# Side-chain changes in a nanobody designed against RelE

The target is the bacterial addiction module toxin RelE: MRPKGKPVDWIGSSREDLKFFPDEVQQAFGFGLCRVQLGELPPSAKPLKGNLGGVYELRERYEGNAYRVVYIAKLKEKIYVLHCFQKKSKSGIAVPPKEMDLIVQRLKLAIVDSKGATP

The starting binder is a nanobody (VHH) of 122 residues: QVQLQESGGGLVQAGGSLRLSCAVSGSNFRINRGDWYRQAPGKQRELVASLFSPSVIVYADSVKGRFTITRDNAKNTVYLQMNSLKPEDTAVYYCHADVSPRSNEFEEYDYWGQGTQVTVSS

The predicted pose of the binder on its target:
Amino acid sequence: MRPKGKPVDWIGSSREDLKFFPDEVQQAFGFGLCRVQLGELPPSAKPLKGNLGGVYELRERYEGNAYRVVYIAKLKEKIYVLHCFQKKSKSGIAVPPKEMDLIVQRLKLAIVDSKGATP
Amino acid sequence: QVQLQESGGGLVQAGGSLRLSCAVSGSNFRINRGDWYRQAPGKQRELVASLFSPSVIVYADSVKGRFTITRDNAKNTVYLQMNSLKPEDTAVYYCHADVSPRSNEFEEYDYWGQGTQVTVSS
């Protein structure tokens, strides 16, 4: 039997935020996340800046717009999706500070969830 | 074999300070990430602090602002500075760390220390 992929936990509004993307973008991210659940690093995945320790972003482009899904796969039991957003500027600004603050906040929630009490 | 060695526990009066240390026994390994847990008698072990990465540190709400977790890479040691100690901080404190052999950074193992008693008198 092939092992089932690692389950995904969607932190906060991350799943709802993804559902506002165009259907084609949702499908592409769904495929990318499936690969992550199987332990792969999708070709579009890049490490997120900020020295966050294993946080990656999936990148998709569609009709001139750029979309991002930020996740961490190295935690014990689950893949955590931390934030999904459209990059609204073509400038060199990588991740706006408010998006980065949310990612860090949700990463801390994921860490606490993954390191719950053990006997 | 790898063991984590905690030190720095002891008896202290409320309001006092202690610094706990967690070091890998033997020079062949390094600490990648470190956590401190604590367990009071009759209670479940709880996370106190996690140094997940240089930029990502997590604290239990009960210790925020009083405890600080740090790492000294040169000494291969994780510290927990505990200030403004309260009687409810009394517990055995355990280090849990992710380590790698210095000869093979791709091998990662996690270990628990034996624990160090912290007792805060009222």
């Amino acid at each position: 039997m092939r092992p089932k992929g690692k389950p995904v936990d969607w932190i906060g509004s991350s799943r709802e935020d993804l559902k506002f993307f165009p259907d084609e973008v949702q499908q592409a991210f769904g495929f990318g996340l499936c690969r992550v659940q199987l332990g792969e690093l999708p070709p579009s995945a890049k490490p997120l800046k900020g020295n966050l320790g294993g946080v990656y972003e999936l990148r998709e482009r569609y009709e001139g717009n750029a979309y991002r899904v930020v996740y961490i796969a190295k935690l014990k039991e689950k893949i955590y999706v931390l934030h999904c957003f459209q990059k609204k500027s073509k400038s060199g600004i990588a991740v706006p500070p408010k998006e980065m603050d949310l990612i860090v906040q949700r990463l801390k929630l994921a860490i606490v969830d993954s390191k719950g009490a053990t006997p | 074999q790898v063991q984590l060695q905690e030190s720095g526990g002891g008896l202290v009066q409320a309001g006092g300070s202690l610094r706990l240390s967690c070091a890998v026994s033997g020079s062949n390994f390094r600490i990648n990430r470190g956590d401190w847990y604590r367990q009071a008698p009759g209670k479940q072990r709880e996370l106190v602090a996690s140094l997940f990465s240089p930029s990502v540190i997590v604290y239990a709400d009960s210790v925020k602002g009083r405890f600080t977790i740090t790492r000294d890479n040169a000494k291969n040691t994780v510290y927990l500075q505990m200030n403004s100690l309260k009687p409810e901080d009394t517990a055995v404190y355990y280090c849990h760390a992710d380590v790698s052999p210095r000869s093979n950074e791709f091998e990662e193992y996690d270990y628990w220390g034996q624990g160090t008693q912290v007792t805060v008198s009222s």

Residues are numbered sequentially along each chain, not by an antibody numbering scheme. However reasonable they look, the structures and binding effects described here are computed rather than measured.

The site on RelE has three parts: a loop running from G50 to G53, the strand residue I72 with the nearby loop residues K74 and L75, and a helical surface bearing L107, K108, I111 and K115. It combines exposed backbone, hydrophobic side chains and positive charge.

The starting nanobody meets this site mainly through CDR2, where F52 lies among hydrophobic target residues, positions 53 to 55 follow the target loop, and V56 and V58 rest on the helix. In CDR1, D35 pairs with target K115, while R33 sits near target K74. Each mutant is made from the best design so far, called the current lead, and is compared with it.

## Mutant 1: D35S

The CDR1 change D35S is predicted to be harmful. In the starting design, D35 lies against target K115 and forms a salt bridge with it. Serine is shorter and uncharged, so it cannot supply that ion pair. The mutant has no reliable modelled pose, which makes the loss of the salt bridge a likely explanation rather than a demonstrated one. D35 is retained.

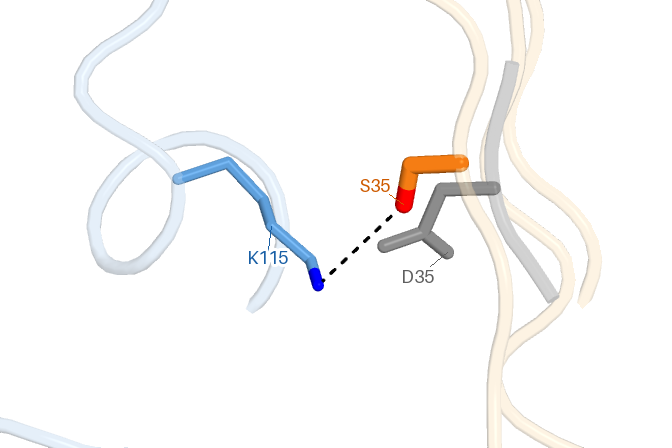
D35S is shown with target K115, with the old side chain in gray, the new one in orange and the target in blue. In every panel, a dashed line is a polar contact in that particular model; the text goes by what most predictions agree on, which may be fewer bonds.

## Mutant 2: F52Y

F52Y, in CDR2, is computed to be favorable. The phenylalanine contacts target G53, I72, K74, L75 and I111. Tyrosine keeps most of this packing, trades L75 for L107, and adds a hydrogen bond to the backbone of G53. Nearby, binder P54 loses contact with target N51.

Tyrosine offers the same aromatic ring with an added hydroxyl, which plausibly suits a hydrophobic patch edged by exposed backbone. This mutant becomes the current lead.

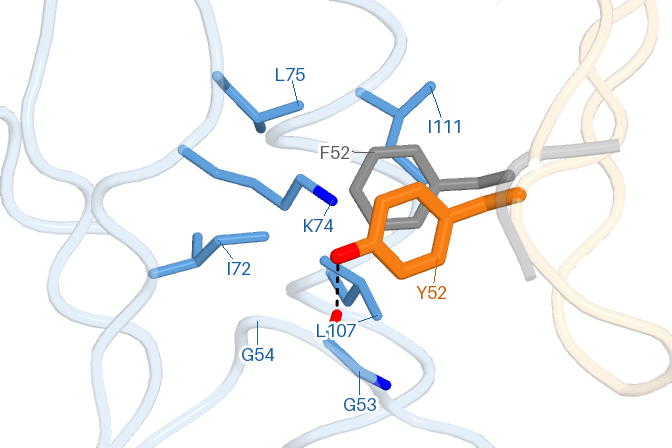
F52Y is shown among target G53, G54, I72, K74, L75, L107 and I111.

## Mutant 3: R33E and F106G

Together, R33E in CDR1 and F106G in CDR3 are predicted to be helpful. R33 places a positive charge near target K74, whereas E33 forms a salt bridge with target K115. Neither phenylalanine nor glycine at position 106 makes a lasting contact with RelE.

The rest of the interface adjusts. Binder Y52 gains L75 but loses I72 and L107, P54 regains N51, and S55 gains a hydrogen bond to the backbone of G50. Binder E108 gives up a salt bridge with K74. Replacing repulsion with attraction is an appealing explanation, but the effect of R33E cannot be separated from that of F106G. Both changes are carried forward.

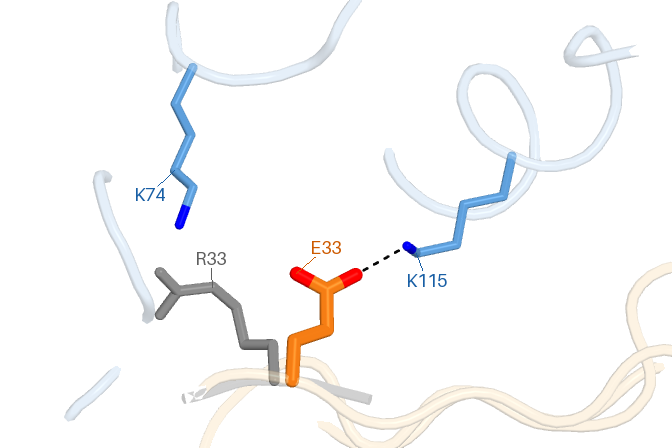
R33E is shown with target K74 and K115.

## Mutant 4: S53Q and V58W

The CDR2 pair S53Q and V58W is computed to be strongly unfavorable. In the current lead, S53 forms a hydrogen bond with the backbone of target N51, and V58 sits against K108 and I111 on the helix. Both replacements are larger, tryptophan especially, and may crowd surfaces that already fit closely. The mutant cannot be placed on the target with confidence, and either change could be responsible. Neither is kept.

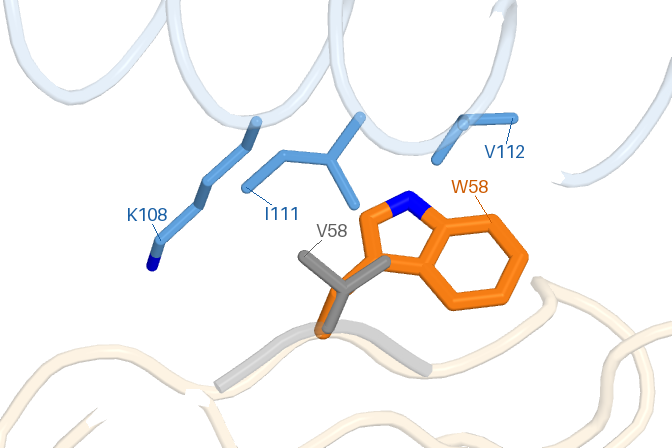
V58W is shown with target K108, I111 and V112, with the mutant laid onto the earlier design's pose.

## Mutant 5: P54F and V56L

Combining P54F with V56L, again in CDR2, is predicted to be very harmful. P54 touches target N51, while V56 nestles among L52, L107 and K108. Phenylalanine adds bulk and removes proline's restraint on the loop, and leucine reaches farther than valine. Either could disturb the fit, but no dependable pose emerges to show how. Adding hydrophobic bulk is thus no guarantee of better packing, and the current lead stands.

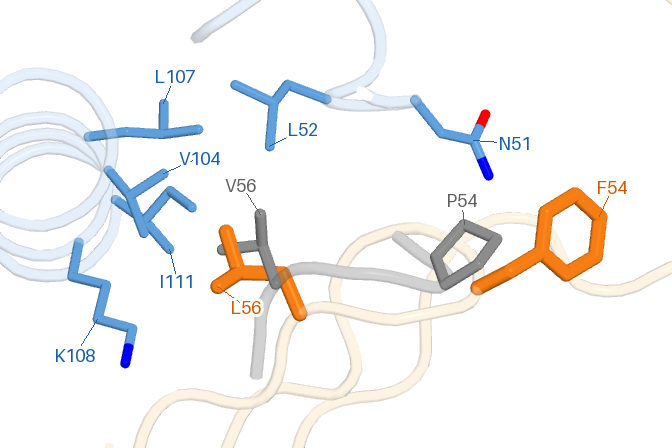
V56L and P54F are shown with target N51, L52, V104, L107, K108 and I111.

## Mutant 6: D98N

In CDR3, D98N is predicted to be helpful. Neither residue makes a persistent contact with the target, but in the mutant, binder E33 gains a salt bridge with target K74. Asparagine preserves the shape of aspartate while removing its charge, which might let E33 take up a better position. Any such effect is indirect, and the contacts do not establish its cause. N98 joins the current lead.

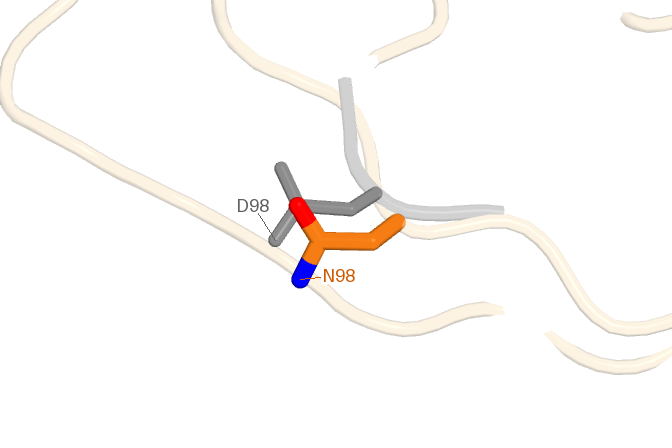
D98N is shown with no target residue close enough to be drawn.

## Mutant 7: S50A

Removing a CDR2 hydroxyl with S50A is computed to be unfavorable. Serine and alanine both lie against target K115. Elsewhere, binder S55 exchanges its packing against N51 for a hydrogen bond to that residue's backbone. A small polar side chain may suit the charged surroundings of K115 better than a methyl group, although the contacts give no clear reason for the result. S50 stays.

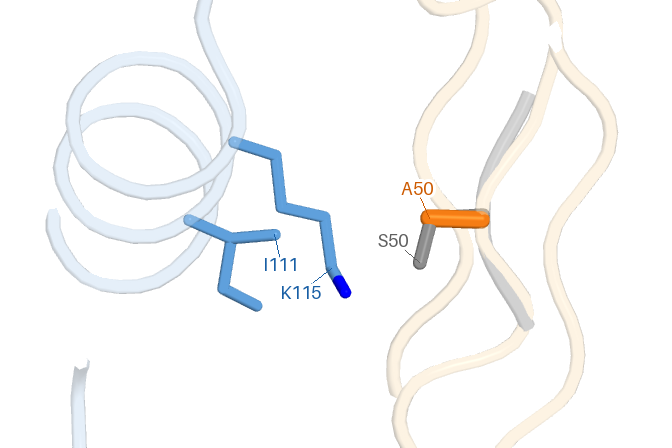
S50A is shown with target I111 and K115.

## Mutant 8: I57T

The change I57T is predicted to be harmless, though it brings no clear benefit. Both side chains at this CDR2 position only graze target K108, and the one gain elsewhere is a contact between binder Y52 and target K74. A residue so lightly engaged can apparently be either hydrophobic or polar. The current lead keeps I57.

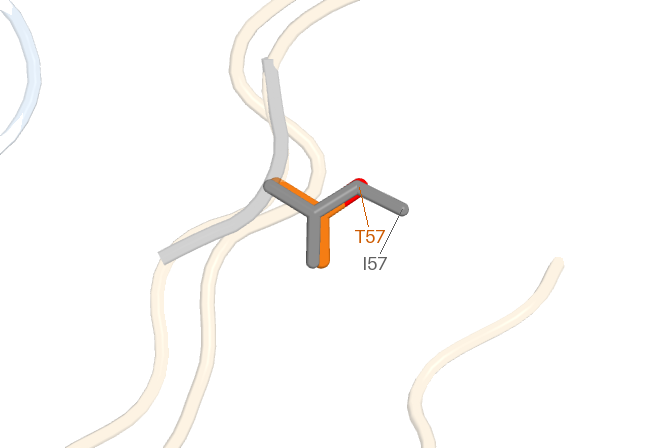
I57T is shown with no target residue near enough to be drawn.

## Mutant 9: Y52F and S55V

Y52F and S55V, made together in CDR2, are computed to be favorable. In the current lead, Y52 contacts target G53, L75 and I111 and forms a hydrogen bond with the G53 backbone. Phenylalanine gives up that bond but extends the packing to I72, K74 and K115. V55 likewise loses serine's hydrogen bond to the backbone of G50 while staying against N51.

Broader packing may outweigh the lost hydrogen bonds. This does not contradict mutant 2, because the surrounding sequence now differs and the contributions of F52 and V55 are not separated. The pair enters the current lead.

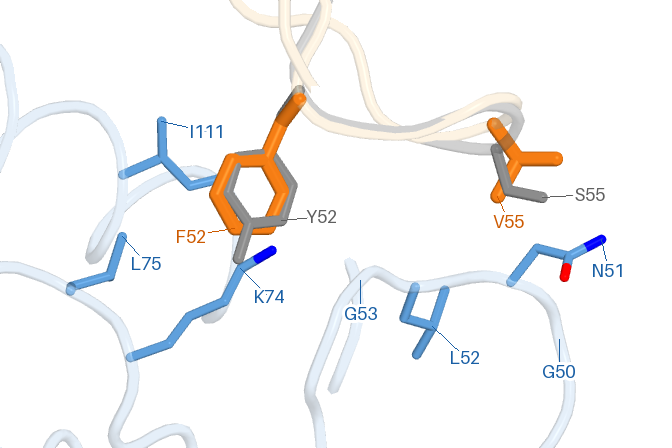
Y52F and S55V are shown with target G50, N51, L52, G53, K74, L75 and I111.

## Mutant 10: V56P and I57V

The neighboring changes V56P and I57V are predicted to be severely harmful. V56 contacts target L52, L107 and K108, whereas I57 only brushes K108. Proline restricts the backbone and removes an amide hydrogen, so it could distort this stretch of CDR2. Since position 57 tolerates threonine, V56P is the likelier cause, but it is not tested alone and the mutant yields no trustworthy pose. Both changes are discarded.

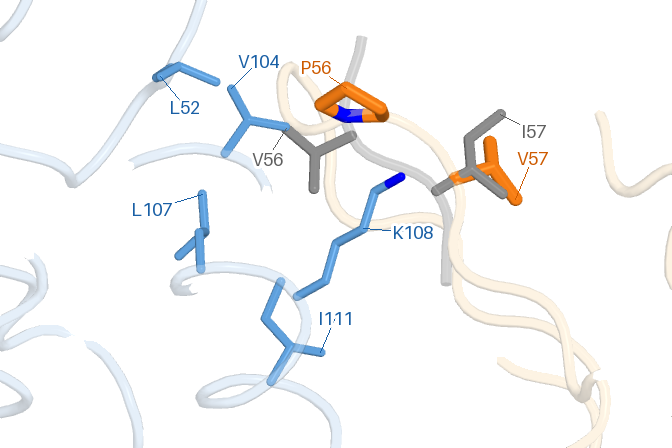
V56P and I57V are shown with target L52, V104, L107, K108 and I111.

## Mutant 11: S53R

On its own, S53R is computed to be highly unfavorable. Binder S53 forms a hydrogen bond with the backbone of target N51 and rests against L52. R53 instead makes a backbone-to-backbone hydrogen bond with target G53 and lies against K74, bringing like charges together.

The disturbance spreads: binder E33 loses its salt bridge with K74, F52 loses G53, and V56 loses L52. A new hydrogen bond from binder Y37 to the backbone of K115 evidently does not compensate. Arginine seems both too long and too positive for this position, and S53 remains.

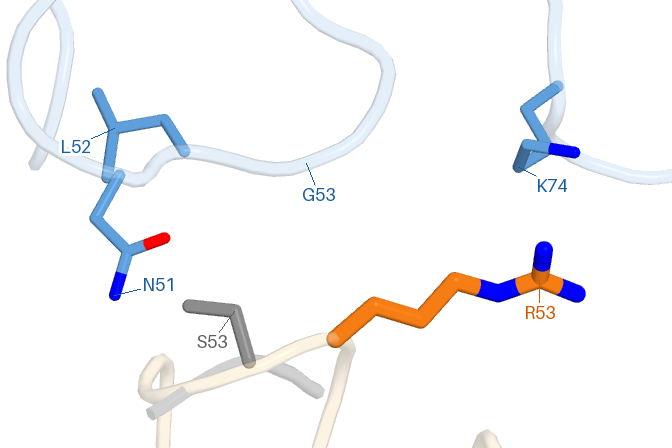
S53R is shown with target N51, L52, G53 and K74.

## Mutant 12: F52M

Replacing the ring through F52M is predicted to be harmful. Methionine keeps contact with target K74, L75 and I111 but loses G53, I72 and K115. Binder S50 switches from packing against K115 to hydrogen bonding with it, and binder E108 gains a salt bridge with K74. A slim, flexible chain probably covers this patch less well than a flat aromatic ring, despite the new polar contacts. F52 is retained.

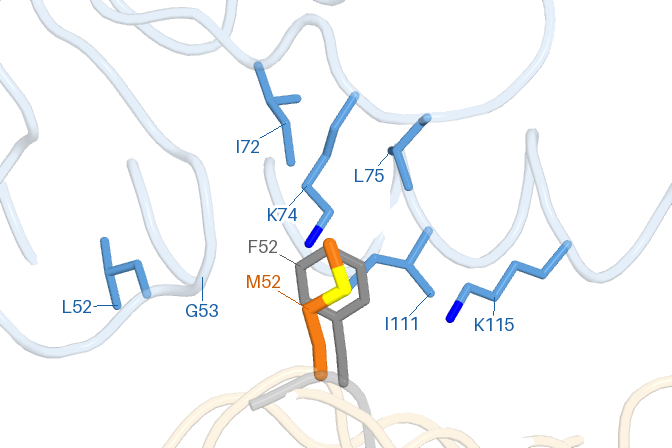
F52M is shown among target L52, G53, I72, K74, L75, I111 and K115.

## Mutant 13: E33D

E33D, which shortens a CDR1 side chain by one methylene group, is computed to be unfavorable. E33 forms salt bridges with target K74 and K115, but D33 holds no stable contact with RelE. Binder F52 also loses K115, and S50 trades packing against that lysine for a hydrogen bond. Because the charge is unchanged, the result suggests that reach matters too. The current lead keeps glutamate.

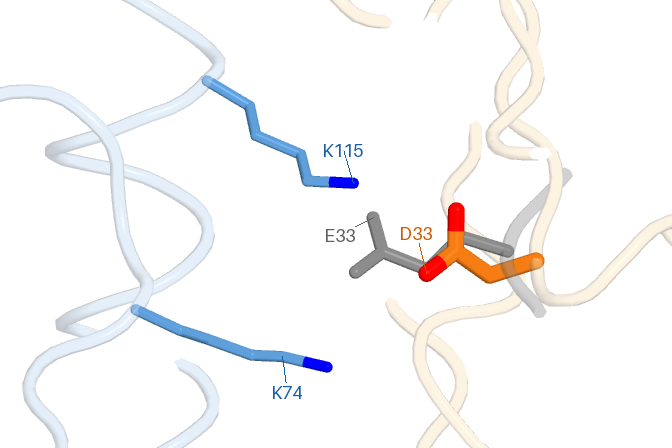
E33D is shown with target K74 and K115.

## Mutant 14: F52L and S53N

The CDR2 combination of F52L and S53N is predicted to be very harmful. Binder L52 contacts only target L107 and I111, leaving G53, I72, K74, L75 and K115. N53 still touches target L52 but lacks serine's hydrogen bond to the N51 backbone.

Binder V56 also loses target L52. Y37 gains a hydrogen bond to the K115 backbone, and S50 hydrogen bonds with K115 instead of packing against it. The result fits a preference for an aromatic residue followed by a small one, though it does not apportion the loss between them. Neither change is adopted.

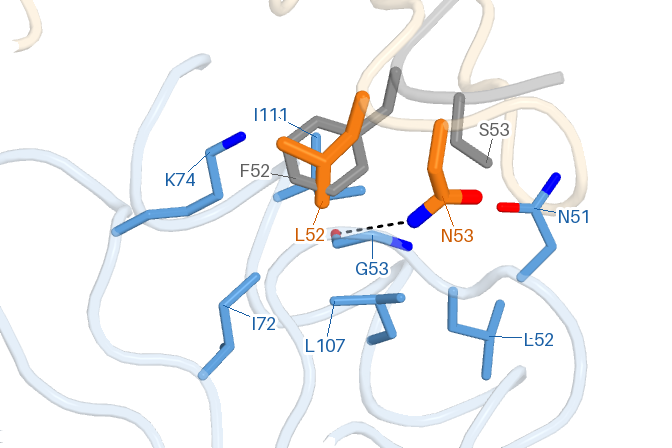
F52L and S53N are shown with target N51, L52, G53, I72, K74, L107 and I111.

## Mutant 15: E33V and V55S

E33V in CDR1, paired with V55S in CDR2, is computed to be unfavorable. V33 cannot form the salt bridges with target K74 and K115 and makes only glancing contact with the latter, which binder F52 also ceases to touch. S55 keeps the packing against N51 and adds hydrogen bonds to the backbones of G50 and N51.

In light of mutant 13, the lost salt bridges are the more probable cause, although the two changes are not separated. The current lead is unchanged.

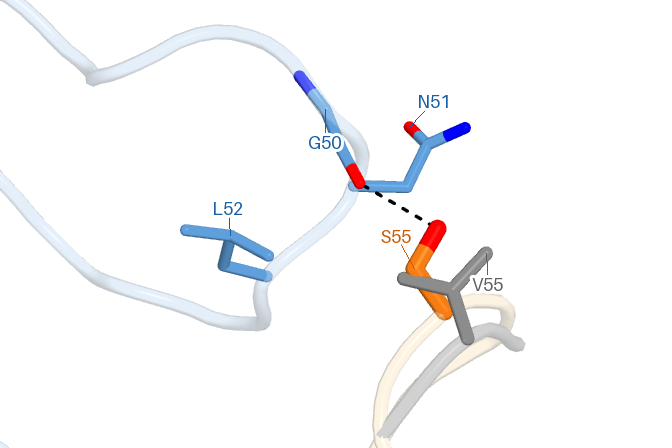
V55S is shown with target G50, N51 and L52.

## The resulting design

The best design overall is mutant 9: QVQLQESGGGLVQAGGSLRLSCAVSGSNFRINEGDWYRQAPGKQRELVASLFSPVVIVYADSVKGRFTITRDNAKNTVYLQMNSLKPEDTAVYYCHANVSPRSNEGEEYDYWGQGTQVTVSS

It differs from the start by R33E, S55V, D98N and F106G, with position 52 having returned to phenylalanine. It is predicted to bind far better than the starting nanobody, and its interface is modelled with confidence. Framework residues also take part, with binder R45 against target P119 and L47 against K115.

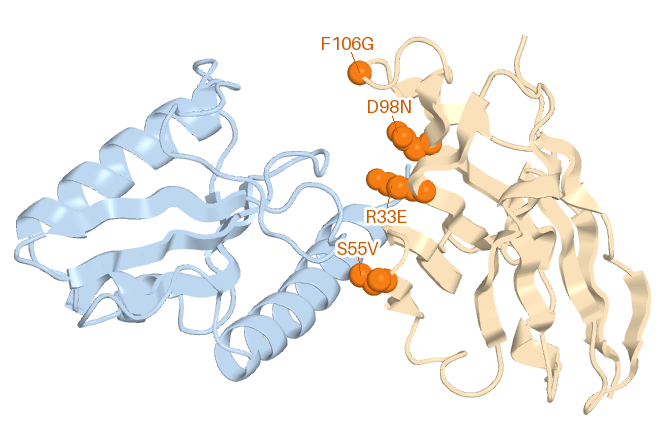
The final complex is shown with RelE in pale blue, the nanobody in pale orange and the side chains that differ from the start as orange spheres.

## What RelE wants from a binder

The predictions favor acidic residues facing the target's lysines: glutamate at binder position 33, long enough to reach K74 and K115, and aspartate at 35, paired with K115. Beside that lysine, serine is preferred to alanine at position 50.

In CDR2, they favor an aromatic ring at position 52 to cover the patch around target L75 and I111, and a small serine at 53 to meet the N51 backbone. The valines at 56 and 58 pack against the helix, and every mutant that replaces either fares much worse, though always with a second change present. Valine at 55 is supported only in combination, and position 57 accepts threonine as well as isoleucine. Away from the interface, asparagine is preferred to aspartate at 98.

The features to avoid, by these predictions, are positive charge near target K74, shortened or neutralized acids at 33 and 35, a nonaromatic residue at 52, and probably extra bulk or a new proline where CDR2 already fits closely. Added hydrogen bonds do not appear to repay the loss of the aromatic packing or the CDR1 salt bridges.